# Changing a minibinder against an ASCH domain-containing protein

The target is an ASCH domain-containing protein.

Target sequence: MKFTAMKILTLIIKQKWFDAILSGEKTVETREVRPTNTKYISYRDNNTGKVYKKDSDVPESAWDSEKGVDTVINHYDAIQFWVGYEKNRPGALVEVKGVELVDVCDEETKEPIVYEHNGNEYTMTEIDYHLGKVIEKMNC

Starting binder: RYVREGFFFPAGSEASFGSVRFPDPDRPNPWISYYVVGDRVYVLAVAGDELYRFEAPAADFRPPADAAELDALLAEHDRRRR

Backbone model:
């Protein structure tokens, strides 16, 4: 029998939003997905099945291949929130019920907002973590 | 003004996605985002100021290669909705 550890995403959050999570008033945590932030998505070379954290780490041959490269959503079972960086900072481990991957679009044209990074065009994308039970609290 | 468009996936879902815009001199650039979860694909797309949101079997879906293929995909879906 194999035992699989829980996958945990660690996020820093301000006290106000942390308190709202604990009270149940805040049930969704939203973060911006950018090429420079490797927490939320990864890139799969469809020829080898190998997964890379950065788009720049993927071999150019994979980008040029017929099978190409897929973007995959990193899986997390829970989020470990911390308020700040101090040694005895408040924290909470919170269940993830699901995720929503969202494009931010112009209301009239419906076109996604775009920006450039390293000569590549990206859509402005957000990830919504839908929160469940507070599993454990720290320094509260 | 901006709006948020996307899909929700329950915990434990393994999902991959792609997004493609097609340059078009005659209209705002049509685009498609698609999300593959299991044997289903979930589509969010825009052409001609219309927003389309639907799902299909992944086996029946191929990402469109150009704006004409996107229009054909959306026209077929639109016909089924009536």
């Amino acid at each position: 029998m194999k035992f699989t550890a829980m996958k945990i995403l660690t996020l820093i959050i301000k006290q106000k939003w942390f308190d709202a999570i604990l009270s149940g008033e805040k049930t969704v945590e939203t973060r911006e997905v950018r090429p420079t932030n490797t927490k939320y998505i990864s890139y799969r070379d469809n020829n080898t099945g190998k997964v890379y954290k950065k788009d720049s780490d993927v071999p150019e041959s994979a980008w040029d291949s017929e099978k190409g490269v897929d973007t995959v959503i990193n899986h997390y079972d829970a989020i470990q929130f911390w308020v700040g960086y101090e040694k005895n900072r408040p924290g909470a481990l919170v269940e993830v019920k699901g995720v929503e991957l969202v494009d931010v679009c112009d209301e009239e044209t419906k076109e996604p907002i775009v920006y450039e990074h390293n000569g590549n065009e990206y859509t402005m994308t957000e990830i919504d973590y839908h929160l469940g039970k507070v599993i454990e609290k720290m320094n509260c | 003004r901006y709006v948020r468009e996307g899909f929700f996936f329950p915990a434990g879902s393994e999902a991959s996605f792609g997004s493609v815009r097609f340059p078009d001199p005659d209209r705002p650039n049509p685009w498609i985002s698609y999300y593959v979860v299991g044997d289903r694909v979930y589509v969010l797309a825009v052409a001609g100021d219309e927003l389309y949101r639907f799902e299909a079997p992944a086996a029946d879906f191929r990402p469109p290669a150009d704006a004409a293929e996107l229009d054909a995909l959306l026209a077929e879906h639109d016909r089924r909705r009536r």

All structures and binding effects here, however reasonable they look, are computed and have not been measured.

## The first and third strands

What does R4I + S16T + R21K do in the binder's first and third strands?

Prediction: The variant is predicted to diminish binding. Binder Arg4 originally forms salt bridges with target Glu126 and Asp128, Ser16 touches target Val72, and Arg21 pairs with target Glu111 and Glu121. The variant cannot be placed reliably; losing Arg4's charge is one possible cause.

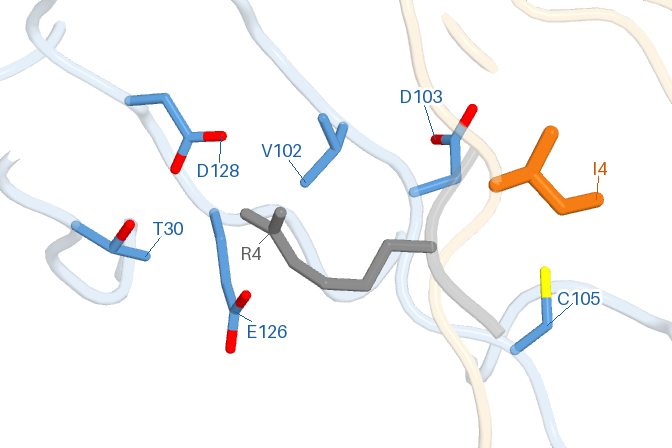
R4I is shown near target Val102, Glu126 and Asp128, with the old side chain gray, the new one orange and target residues blue. These views use one predicted model apiece and draw its polar contacts as dashes; some don't hold up in repeat predictions, and the text doesn't count them.

How does Y2R, in the first strand, compare?

Prediction: Binding is predicted to stay about level, so the starting binder remains the current lead. Arginine keeps tyrosine's contacts with target Val104 and Ile113, exchanging Cys105 and Asp106 for Met124. Its long carbon chain may substitute for the ring.

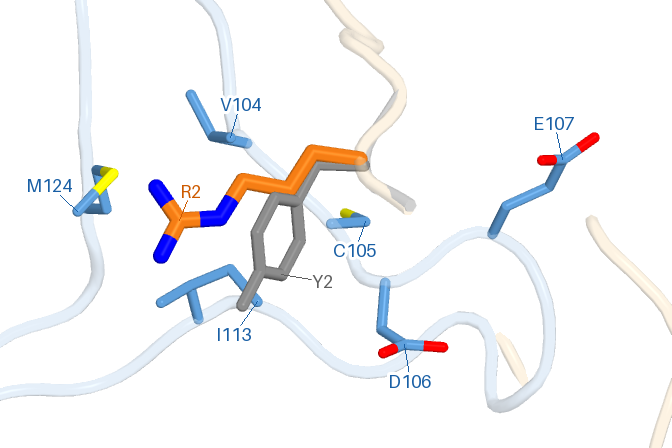
Y2R is shown with target Val104, Ile113 and Met124.

What if G18Q adds a side chain to the third strand?

Prediction: This change is predicted to boost binding and makes the variant the current lead. Glycine has no lasting contact, whereas glutamine hydrogen-bonds to target Asp70 and the backbone of Val69. These bonds apparently outweigh binder Trp31's lost contacts with target Cys105 and Lys110.

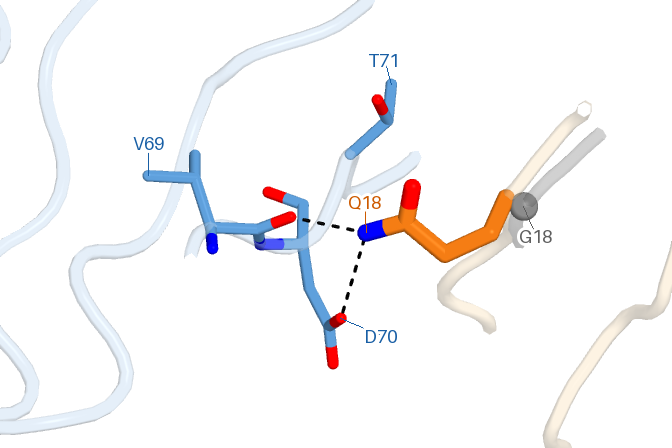
G18Q is shown with target Val69, Asp70 and Thr71.

What follows from R4G alone?

Prediction: It is predicted to diminish binding sharply, and no dependable complex emerges. Glycine can neither cover target Val102 nor pair with Glu126 and Asp128. The acidic pair probably needs a positive partner, though glycine may also loosen the strand.

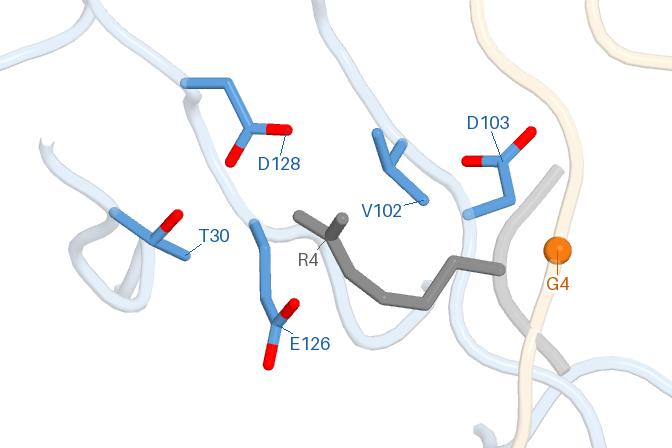
R4G is shown near target Val102, Glu126 and Asp128.

How does the third strand respond to A15E?

Prediction: The change is predicted to diminish binding greatly. Binder Ala15 lies against target Ile73 and shares backbone hydrogen bonding with it. The variant's placement is uncertain, but a charged carboxylate plausibly suits this hydrophobic neighbor poorly.

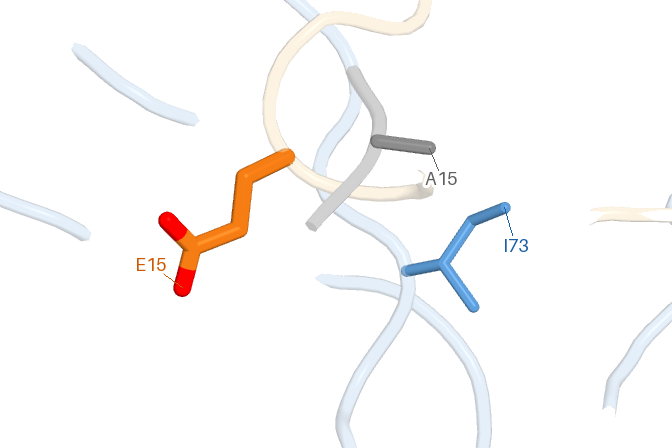
A15E is shown beside target Ile73.

What about E5V + G6R + F8Y, around the first turn?

Prediction: Together they are predicted to diminish binding severely. In the current lead, Glu5 bonds backbone to backbone with target Asp103, Gly6 skims target Glu100 through Val102, and Phe8 rests on target Gly98 and His130. No trustworthy arrangement results, and the responsible change is unclear.

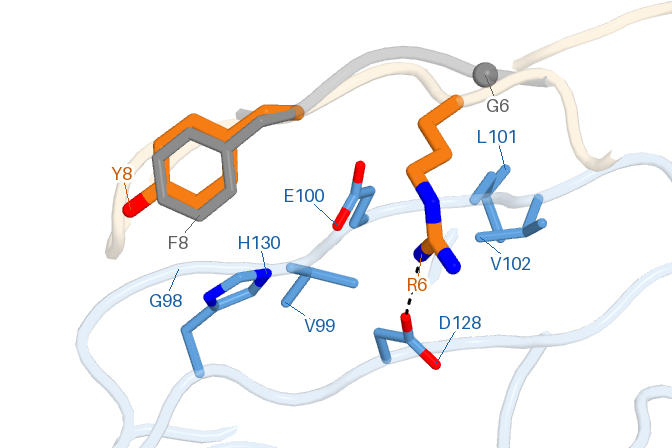
F8Y and G6R are shown near target Gly98, Glu100, Val102 and His130.

## Around target Leu101 and Asp103

What does S33R do in the binder's fourth strand?

Prediction: It is predicted to boost binding and joins the current lead. Serine hydrogen-bonds to target Asp103. Arginine forms a salt bridge there and also reaches target Thr123 and Thr125 with hydrogen bonds, suggesting that its length and branched, charged tip both help.

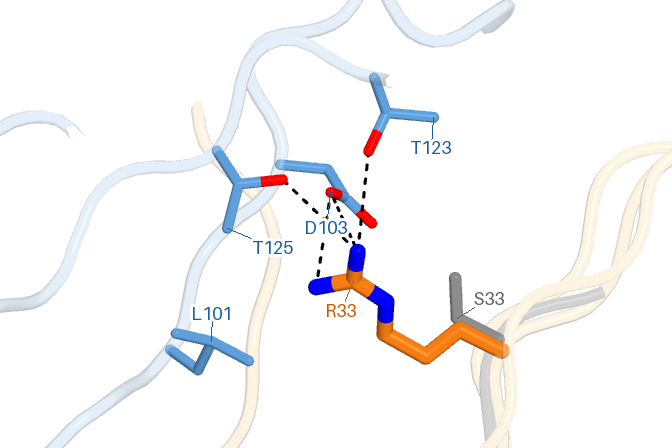
S33R is shown with target Asp103, Thr123 and Thr125.

And R33W at the same position?

Prediction: Tryptophan is predicted to diminish binding, so arginine stays. The ring hydrogen-bonds to target Asp103 and touches Pro112, but the salt bridge and threonine bonds disappear. Binder Tyr35 also leaves target Leu101. Bulk seems a poor replacement for charge.

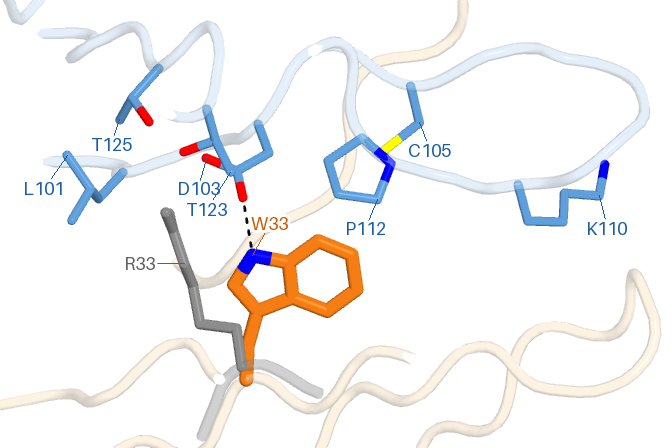
R33W is shown with target Asp103, Pro112, Thr123 and Thr125.

How does V3L + Y35F, in the first and fourth strands, fare?

Prediction: The pair is predicted to boost binding, and both changes carry forward. Binder Leu3 retains backbone bonding to target Cys105 while its side chain trades Cys105 for Lys110. Binder Phe35 gives up tyrosine's bond to the target Leu101 backbone but nestles against both Leu101 and Ile73. Better hydrophobic contact may explain the gain, though neither change is isolated.

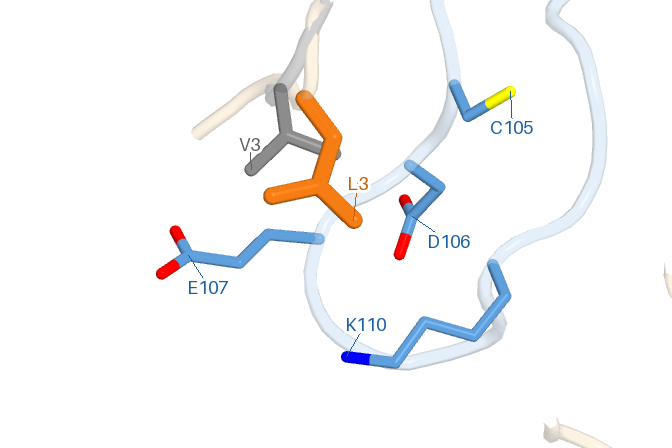
V3L is shown with target Cys105, Glu107 and Lys110.

What happens with F8H + L44Q, in the second and fifth strands?

Prediction: This variant is predicted to diminish binding markedly and has no credible docked structure. Binder Phe8 had covered target Gly98 and His130, and Leu44 had touched target Asp103. Both replacements are more polar, which could weaken the interface or the binder's fold.

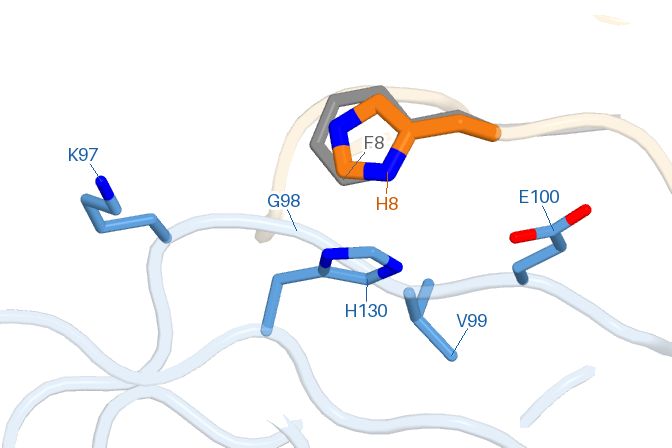
F8H is shown near target Gly98, Val99 and His130.

Where does F9Y + R33K, in the second and fourth strands, leave binding?

Prediction: It is predicted to diminish binding substantially. Binder Tyr9 keeps phenylalanine's contact with target Ile73 and backbone bonding to Val99. Lys33 keeps the bridge to target Asp103 and the bond to Thr123 but misses Thr125. These modest differences do not readily explain so large a drop.

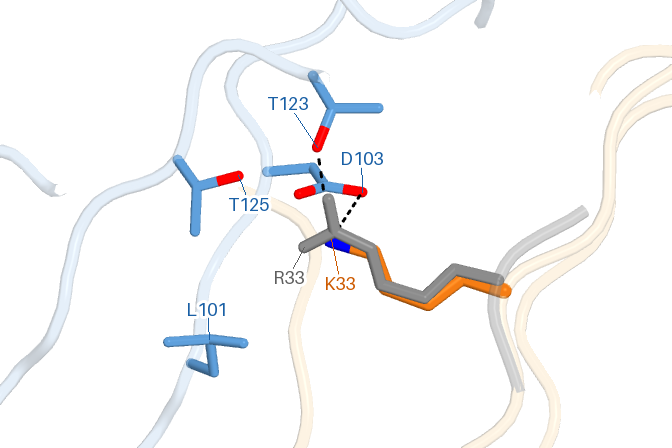
R33K is shown with target Asp103, Thr123 and Thr125.

## Loops and strand edges

What is the effect of R1D + A15V + D49R, at the N-terminus, third strand and a loop?

Prediction: The combination is predicted to boost binding and becomes the current lead. Binder Val15 adds side-chain contact with target Ile73, and Arg49 settles against target Thr109, which aspartate only grazed. Asp1 keeps its backbone bonding to target Glu107 despite their like charges. The credit cannot be divided.

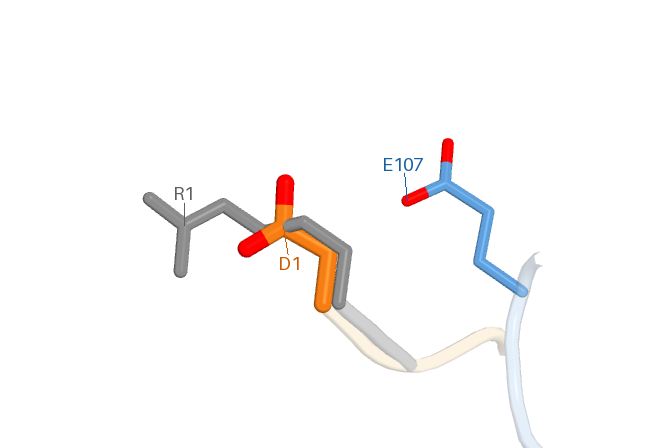
R1D is shown beside target Glu107.

How does F9L + S16F + R21L affect the second and third strands?

Prediction: It is predicted to diminish binding steeply. Binder Leu9 preserves backbone bonding to target Val99, and Phe16 adds target Val72 to serine's contact with Asp70. Leu21, however, loses arginine's salt bridge to target Glu121 and contact with Val114, a plausible contributor.

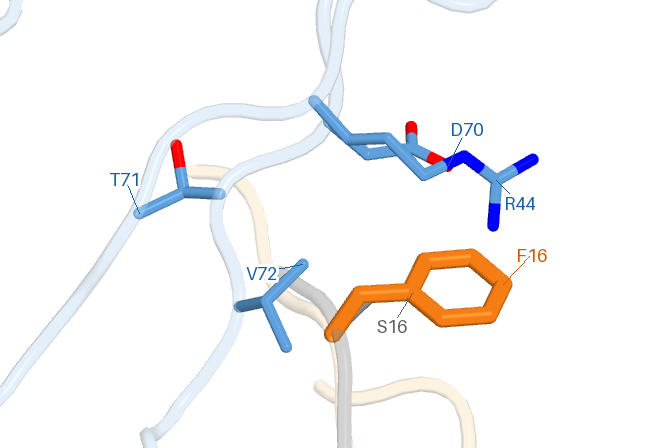
S16F is shown with target Arg44, Asp70 and Val72.

What comes of E5D + F7T + P10I in the first two strands?

Prediction: These changes are predicted to diminish binding heavily, leaving the complex unresolved. Binder Glu5 had bonded to target Asp103 through the backbone, while Phe7 and Pro10 only brushed the target. Those contacts explain little; the hairpin's shape may be disturbed.

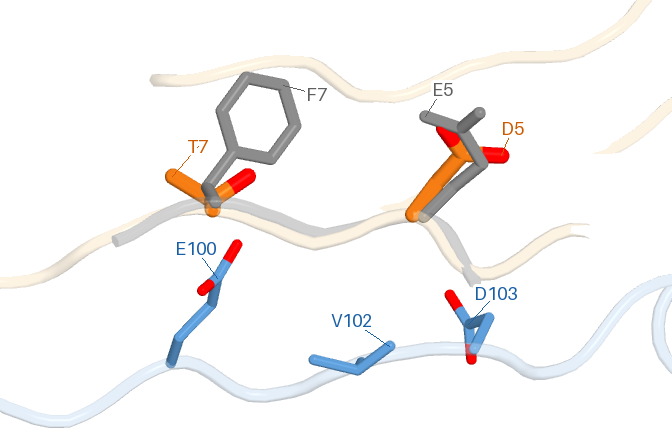
E5D and F7T are shown near target Glu100, Val102 and Asp103.

What does D1R + R80Y do at the binder's two ends?

Prediction: Binding is predicted to remain much the same, and the current lead stands. Arg1 removes the like-charge pairing with target Glu107 and keeps the backbone bonding. Helix position 80 has no persistent target contact either way. Charge at position 1 seems to matter little.

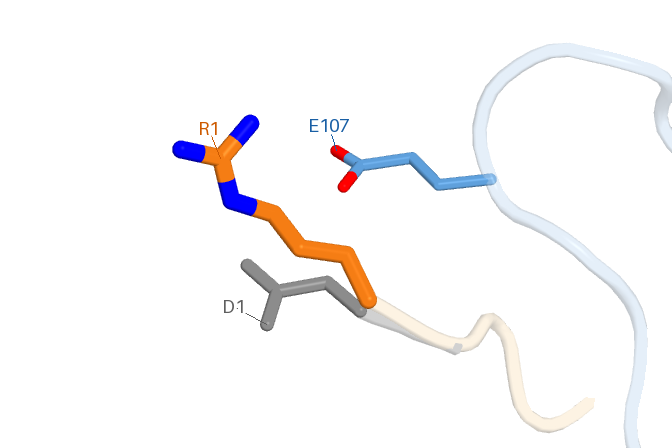
D1R is shown beside target Glu107.

How is V46D received in the fifth strand?

Prediction: Aspartate is predicted to diminish binding considerably. Valine sits against target Lys110 and Glu111, whereas aspartate hardly reaches that loop, and binder Phe17 loses target Ile41 and Ile73. Despite the nearby lysine, this site appears to prefer a nonpolar group.

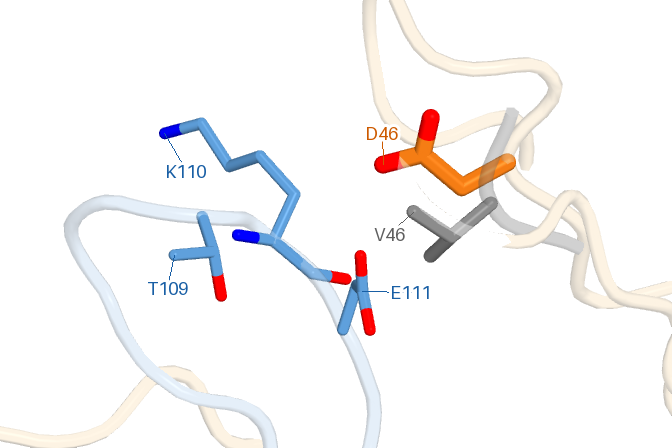
V46D is shown with target Thr109, Lys110 and Glu111.

What about F9I + R33Y in the second and fourth strands?

Prediction: The pair is predicted to diminish binding by a wide margin. Binder Ile9 maintains backbone bonding to target Val99. Tyr33 touches target Asp103 but forfeits the salt bridge and threonine bonds. This echoes R33W, although Ile9 may contribute.

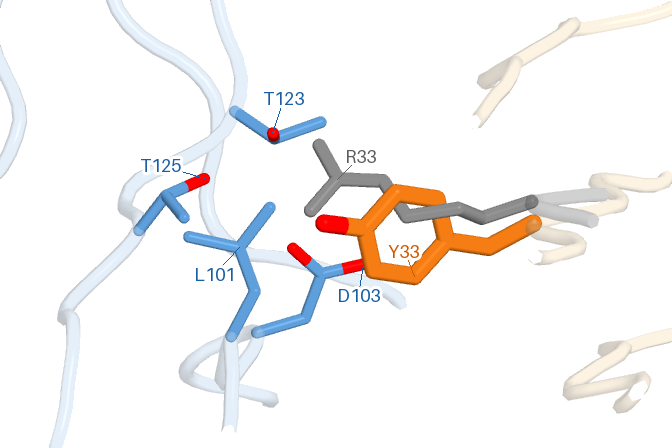
R33Y is shown with target Leu101, Asp103, Thr123 and Thr125.

What does G6V do alone in the first turn?

Prediction: It is predicted to diminish binding strongly. Glycine lightly touches target Glu100 through Val102, while valine makes no stable contact. Binder Asp1's backbone bonding shifts from target Glu107 to Cys105, and Tyr2 loses target Cys105 and Ile113. The turn may need backbone angles that favor glycine.

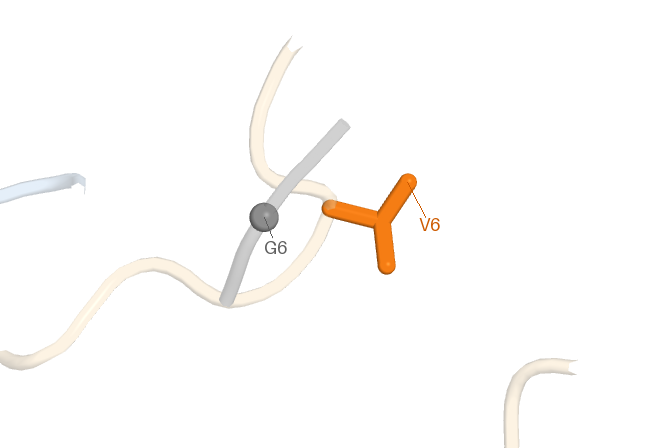
G6V is shown with the old binder overlaid on the new pose and no target residue close enough to draw.

## What this target wants

The best design carries R1D + V3L + A15V + G18Q + S33R + Y35F + D49R. It is predicted to boost binding greatly over the start, with a confidently modelled interface.

Final binder: DYLREGFFFPAGSEVSFQSVRFPDPDRPNPWIRYFVVGDRVYVLAVAGRELYRFEAPAADFRPPADAAELDALLAEHDRRRR

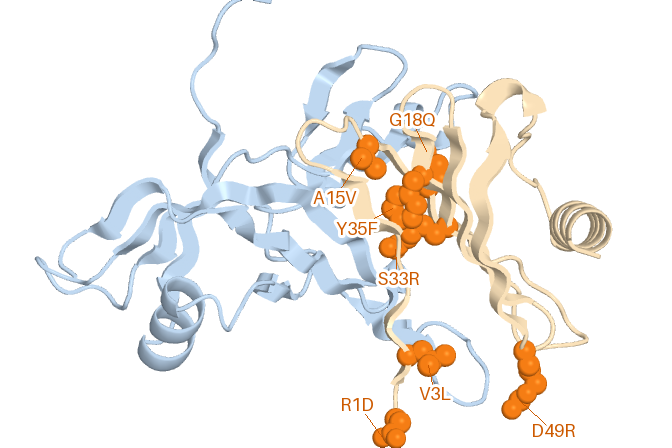
The final complex shows the target in pale blue and the binder in pale orange, with changed side chains as orange spheres.

The predictions favor a binder whose strands pair with the target's backbone: positions 3, 5 and 9 along target Cys105, Asp103 and Val99, and positions 15 and 17 along Ile73 and Thr71. Glycine at binder position 6 appears to support this arrangement.

The best-supported side chains are binder Arg4 facing target Glu126 and Asp128, Arg33 reaching Asp103, Thr123 and Thr125, and Gln18 bonding to Val69 and Asp70. Nonpolar residues suit binder position 15 beside target Ile73 and position 46 beside Lys110 and Glu111. Binder Phe17 and Phe35 cover target Leu101. Binder Phe8, Phe9 and Arg21 also look worth keeping, though they are changed only in combinations. Positions 1 and 2 seem more tolerant.

The predictions disfavor removing the positive charge at binder position 4, aromatic rings at 33, acids at 15 or 46, and a bulky side chain at 6.